# Side-chain preferences of a minibinder against a Chlamydiota HEAT repeat protein

The target is a HEAT repeat domain-containing protein from Chlamydiota.

Target sequence: MPNRVSLLIDILLDKTAREDERHDAAMDIGEFNDDRALNALVRLASDPNEDNIVLDVCGESIAEILVKRNELKKDILEKLDPIAKRTADAFIKEQRPDWQY

Starting minibinder sequence: MSLAEVYEELARELGPEQWELILRRAARRARRNYLPEIAVMTREEFVDAASAGFKNPRYKALVRRLAAEDYELGREELAAQ

Structure prediction before any mutation:
Amino acid sequence: MPNRVSLLIDILLDKTAREDERHDAAMDIGEFNDDRALNALVRLASDPNEDNIVLDVCGESIAEILVKRNELKKDILEKLDPIAKRTADAFIKEQRPDWQY
Amino acid sequence: MSLAEVYEELARELGPEQWELILRRAARRARRNYLPEIAVMTREEFVDAASAGFKNPRYKALVRRLAAEDYELGREELAAQ
């Protein structure tokens, strides 16, 4: 069977997929501490032409993965589209207020 | 800005057809965060926790409904263990 992370990445990167399917794929990917997942999320969350709903959920899932890794990556956060960054910052502030960045 | 406030901002920017999509994340997030605790939480306690940061009554009502649905999923997951 195909790897679940790979299937979720395929849906997320498919610009012809339904918005709700892409949103849910991005949300589900955040549960996995996987480099391919993080890279795909960052690629989309850094694209100012991407849909706001996708930017928003990618920002949240990026933040979730960074928290799972216990690793604040300011360089990743600084290149995100403002919409994705808004959500990522809010998630990190809620989960790790001790990360004062 | 809190995460709930971010969700409310996004819901305000979108139409009602998309509110369930984005606000379901709040419910899914709560279930993810409280999964071990669901064994000792009532439905209302979980729904209160999931919706606590929402101020707009229409968004809050929707989050509460979606959280009640996710509570049942969390209980099913625990029963499967």

Every structure and every effect on binding described here is computed, not measured.

## The binder's first helix and N-terminus

L10N likely makes the design a tighter binder than the starting sequence. In the binder's first helix, L10 rests against target D56, whereas N10 forms hydrogen bonds with target D56, R86 and T87. An amide can both donate and accept hydrogen bonds, so it probably suits this polar patch better than a hydrocarbon does. The mutant becomes the running best.

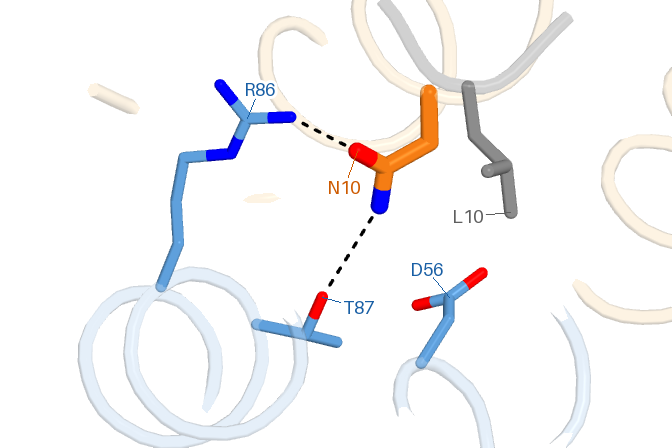
L10N is shown with the old side chain in gray, the new one in orange, and target D56, R86 and T87 in blue. These views use one predicted model apiece and draw its polar contacts as dashes; the discussion ignores those that don't recur across predictions.

With L3F, the binder is predicted to bind the target far less avidly. L3, early in the first helix, lies against target A90, F91 and E94. The phenylalanine keeps these neighbors and also reaches target E60, but binder Y7 loses its packing against E60, and binder V6 its contact with target R86. The larger ring may be crowding adjacent interactions, and the substitution is not kept.

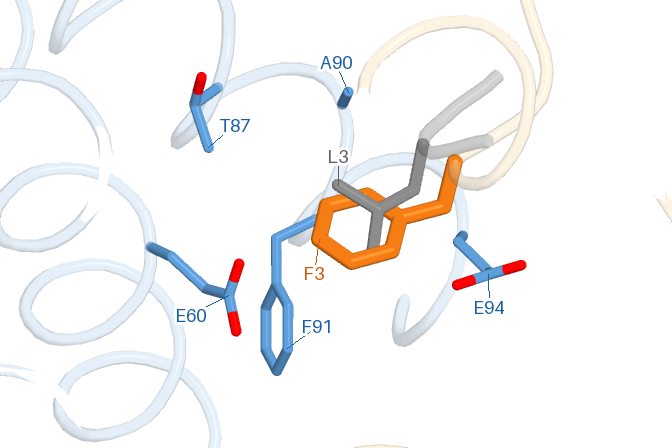
L3F is shown among target E60, T87, A90, F91 and E94.

For M1I+L3Q, the computed affinity is diminished versus the running best. Binder residue 1 only grazes the target as either methionine or isoleucine. Q3 retains the leucine's neighbors and adds a backbone hydrogen bond to target E94, yet binder Y7 again loses its packing against target E60. A polar side chain may be a poor partner for target A90 and F91, although the effects of the two substitutions cannot be separated. Neither is carried forward.

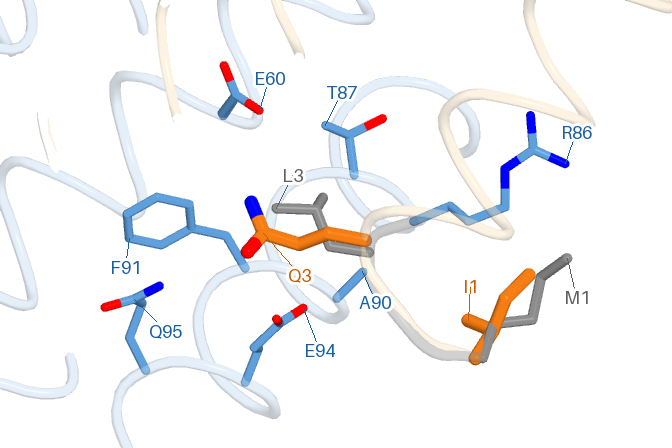
M1I+L3Q is shown with target residues including R86, A90, F91 and E94.

## The region around target F91 and Q95

With N33H present, the binder's hold on the target is expected to loosen. Position 33, in the binder's second helix, only brushes target Q95 with either side chain. Nearby, binder R29 gains a hydrogen bond to target S61 but parts from target M27 and F91, and binder R28 loses its salt bridge to target D24. The cost may therefore be indirect, and the running best is unchanged.

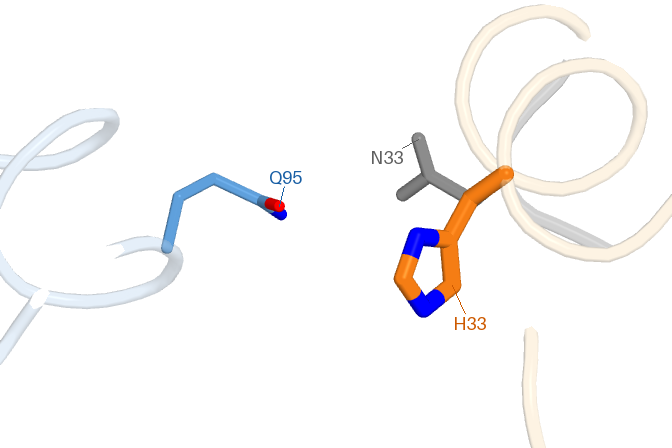
N33H is shown beside target Q95.

On this prediction, N33Y would make binding weaker. The tyrosine reaches further than the asparagine, forming a hydrogen bond with target E64 and lying against E64 and F91. However, binder Q18, R28 and R29 lose contacts with target I53, D24 and M27, respectively. The arginine losses are shared with N33H, which suggests that a ring here disturbs its neighbors more than new contacts can repay. N33 stays.

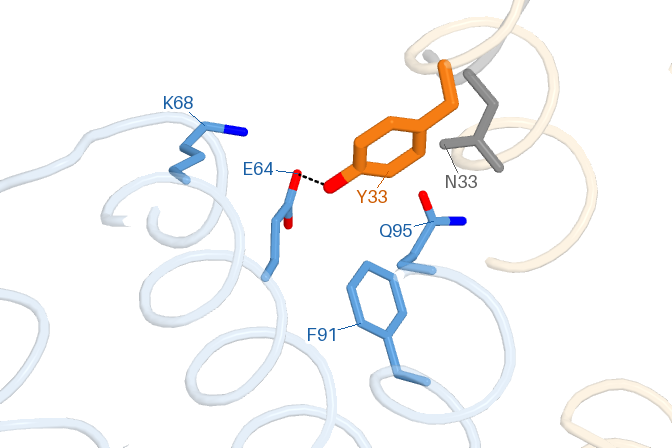
N33Y is shown with target E64, K68, F91 and Q95.

The L3N mutant's engagement with the target likely fades sharply. The asparagine forms hydrogen bonds with target E94 and the backbone of target F91, but gives up the leucine's packing against F91. As in the other mutants at position 3, binder Y7 no longer rests against target E60. Leucine, which is retained, seems to offer both the nonpolar surface and the shape that this site favors.

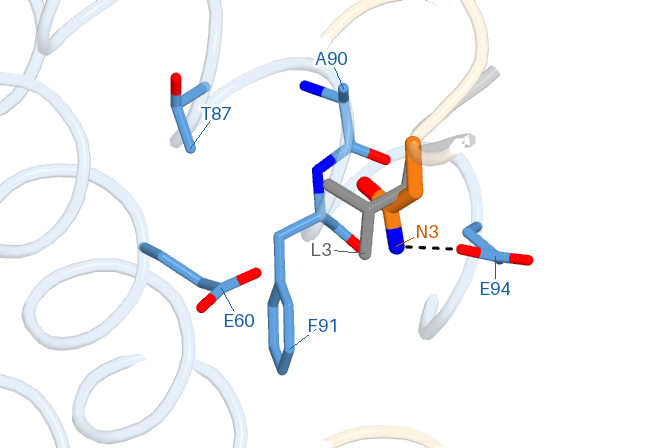
L3N is shown among target E60, T87, A90, F91 and E94.

## The connecting loop and its flanking helices

L14F is predicted to give a tighter binder than the running best. Position 14 sits in the loop between the binder's first and second helices, where leucine touches target N52 and I53. Phenylalanine keeps those contacts and extends to target D56, while binder Q18 gains packing against target E19. The broad ring plausibly covers this surface more fully, and L10N+L14F becomes the running best.

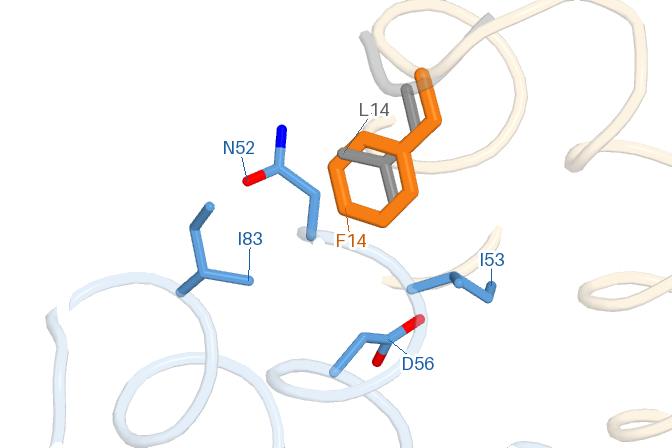
L14F is shown with target N52, I53, D56 and I83.

With R29A, the modelled binder may well bind the target less avidly. From the second helix, R29 forms salt bridges with target E60 and E64 and lies along target M27 and F91, whereas alanine scarcely reaches E60. Binder R32 picks up a salt bridge to E60, and binder N33 gains hydrogen bonds to target E94 and Q95, but R32 also loses its contacts with M27. The rearrangement apparently cannot replace a long cation at this acidic patch, so R29 is kept.

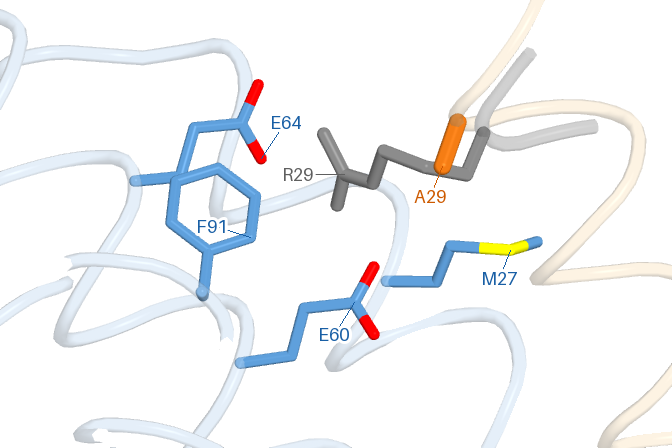
R29A is shown with target M27, E60, E64 and F91.

For E9M+S51A, the predicted affinity is improved over the running best. In the first helix, E9 makes only glancing contact with target R86, while M9 settles against it, perhaps because a flexible nonpolar chain fits along the arginine's aliphatic stem. Binder L21 also regains a contact with target I53 that disappears with L10N. Position 51, in the binder's third helix, has no lasting target contact as either residue, though alanine generally favors helices. Neither substitution is tested alone, and both join the running best.

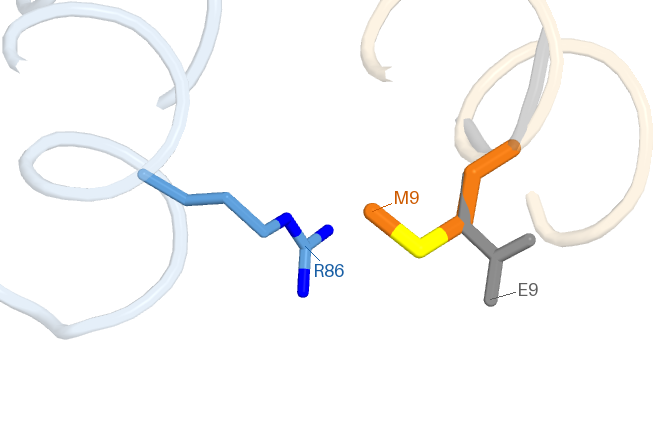
E9M is shown beside target R86.

With Q18D+R32G present, the binder's hold on the target is expected to loosen greatly. Both positions belong to the second helix. Q18 forms a hydrogen bond with target E19, whereas D18 brings a negative charge close to that glutamate. Glycine removes the salt bridges from R32 to target E31 and E64, along with its hydrogen bond to the backbone of target M27. Repulsion, lost charge pairing and a more flexible helix could all contribute, and the pair is discarded.

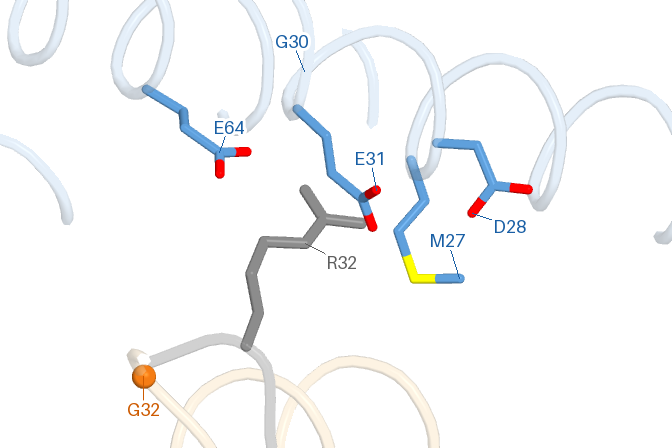
R32G is shown with target M27, D28, G30, E31 and E64.

On this prediction, F14Y would make binding weaker. The tyrosine in the loop still touches target N52 and I53 and adds a hydrogen bond to the N52 backbone, but loses the phenylalanine's contact with target D56. Leucine also lacks that contact, so reaching D56 may be what distinguishes phenylalanine from both. F14 remains in the running best.

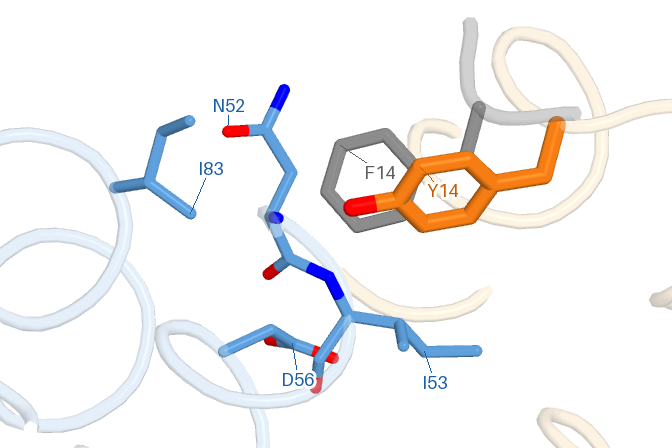
F14Y is shown with target N52, I53, D56 and I83.

## The target's acidic face and the surroundings of its R86

The S2V+R25K mutant's engagement with the target likely fades a great deal. Position 2, in the binder's N-terminal loop, only skims target A90 before and after. In the second helix, K25 preserves the arginine's salt bridges to target D56 and E60 but loses its hydrogen bond and packing with target H23. This suggests that positive charge alone does not replace the longer, branched end of arginine, although a contribution from S2V cannot be excluded. Neither substitution is kept.

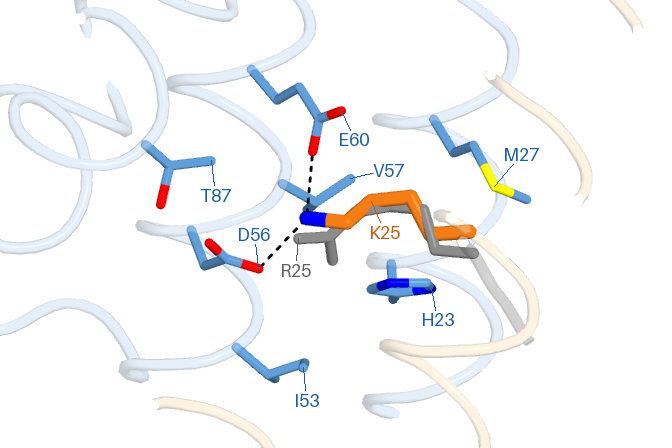
R25K is shown with target residues including H23, M27, D56, V57 and E60.

V6H+N10E is predicted to give a much looser binder than the running best. In the first helix, H6 keeps the valine's contacts with target T87 and A90, adds a hydrogen bond to T87 and reaches target R86. E10 also bonds to T87, but gives up the asparagine's hydrogen bonds to target D56 and R86 and sets a carboxylate close to D56. Repulsion there is a plausible cause, though the bulkier histidine may share the cost. The running best stands.

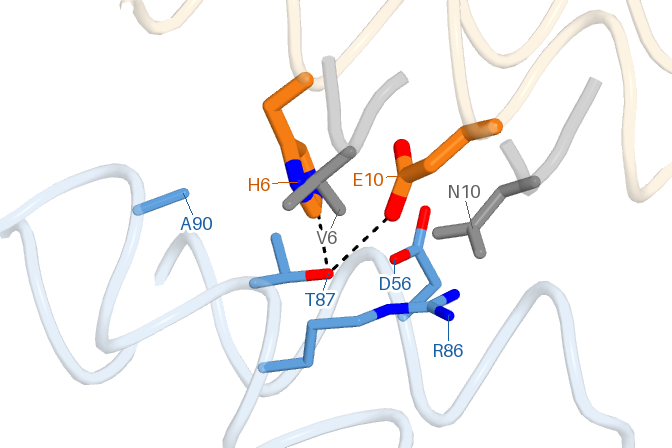
V6H+N10E is shown with target D56, R86, T87 and A90.

With R32A, the modelled binder may well bind the target less avidly. Alanine makes no persistent contact, so the arginine's links to target M27, E31 and E64 disappear, and a new salt bridge from binder R28 to E31 does not appear to compensate. Because alanine suits a helix, the result points to the value of the arginine side chain itself, which is retained. The penalty is smaller than for Q18D+R32G, a difference that could arise from either the aspartate or the glycine.

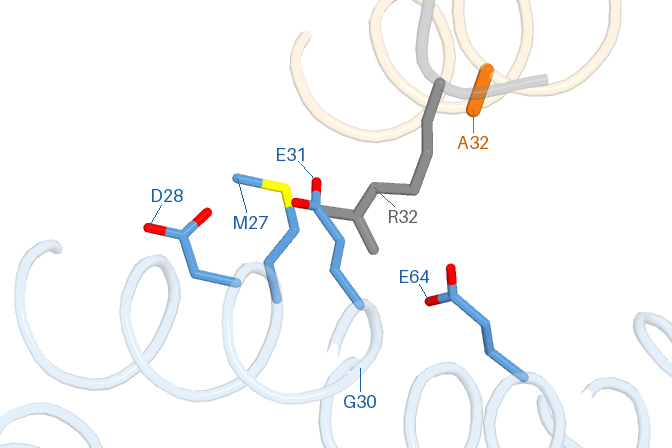
R32A is shown with target M27, D28, G30, E31 and E64.

For M1Y, the computed affinity is greatly diminished versus the running best. The binder's N-terminal methionine only brushes target R86 and A90, whereas tyrosine leans against R86. Elsewhere, binder L21 loses contact with target I53. These modest changes do not explain so large a decline. M1 is kept.

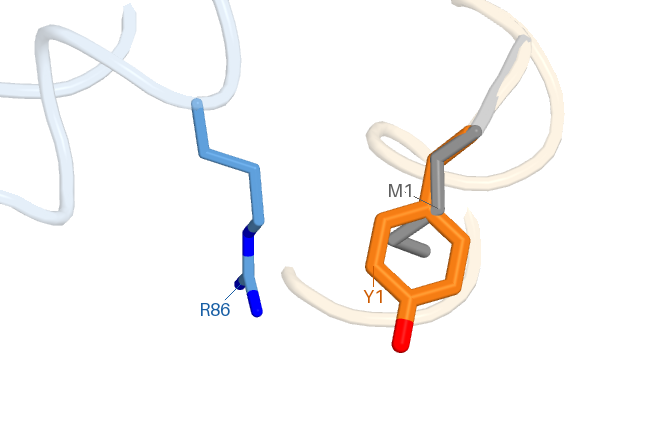
M1Y is shown beside target R86.

With N10P present, the binder's hold on the target is expected to loosen severely. The mutant cannot be placed reliably on the target, so its contacts are unknown. Proline cannot reproduce the asparagine's hydrogen bonds to target D56 and R86, and, lacking a backbone amide hydrogen, it probably distorts the first helix as well. The substitution is not carried forward.

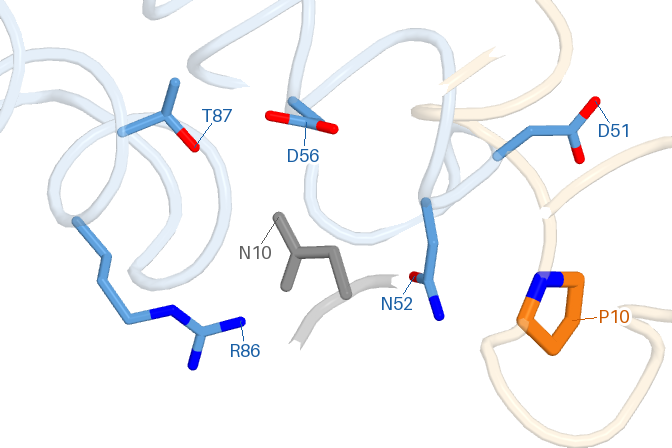
N10P is laid onto the earlier design's pose, with target D51, N52, D56, R86 and T87.

## The interface as a whole

The best design overall carries E9M+L10N+L14F+S51A. It is predicted to bind far better than the starting design, and its interface is modelled with confidence.

Final sequence: MSLAEVYEMNAREFGPEQWELILRRAARRARRNYLPEIAVMTREEFVDAAAAGFKNPRYKALVRRLAAEDYELGREELAAQ

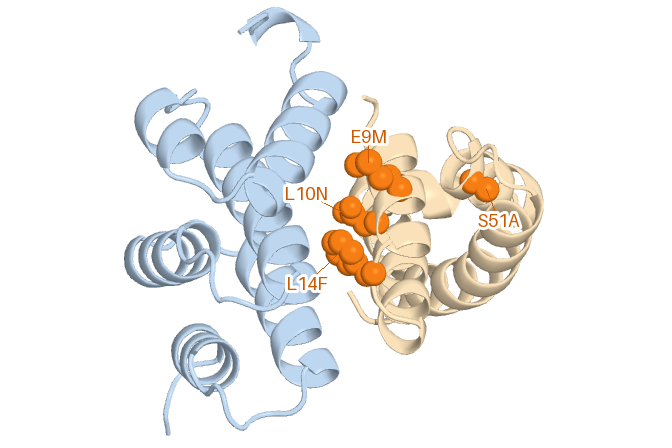
The whole final complex is shown with the target in pale blue, the binder in pale orange, and the side chains of E9M+L10N+L14F+S51A as orange spheres.

The predictions favor a row of arginines along the binder's second helix, facing the target's acidic residues. Binder R25 pairs with target D56 and E60, R28 with D24 and D28, R29 with E60 and E64, and R32 with E31 and E64, and each also lies against target M27. Single substitutions support R29 and R32, whereas the case for R25 rests on a double mutant and that for R28 on contacts alone. Earlier in this helix, a neutral hydrogen-bonding residue such as Q18 appears to suit target E19, while binder L21 and I22 cover target I53.

In the first helix and the loop that follows, the predictions favor leucine at position 3 against target A90 and F91, asparagine at position 10 between target D56 and R86, and phenylalanine at position 14 across target N52, I53 and D56. Binder V6 adds a small nonpolar contact with target T87 and A90, and binder Y7 a hydrogen bond to target E60. Methionine at position 9, against target R86, is favored in combination with S51A.

The predictions argue against shortening the interface arginines, putting proline at position 10, replacing L3 with an amide or phenylalanine, or introducing the aromatic residues tried at positions 1 and 33. Less directly, they disfavor acidic side chains beside target E19 or D56. An added hydrogen bond is not sufficient grounds for a substitution: L3N, N33Y and F14Y each gain hydrogen bonding while losing existing packing, and each is predicted to bind more weakly.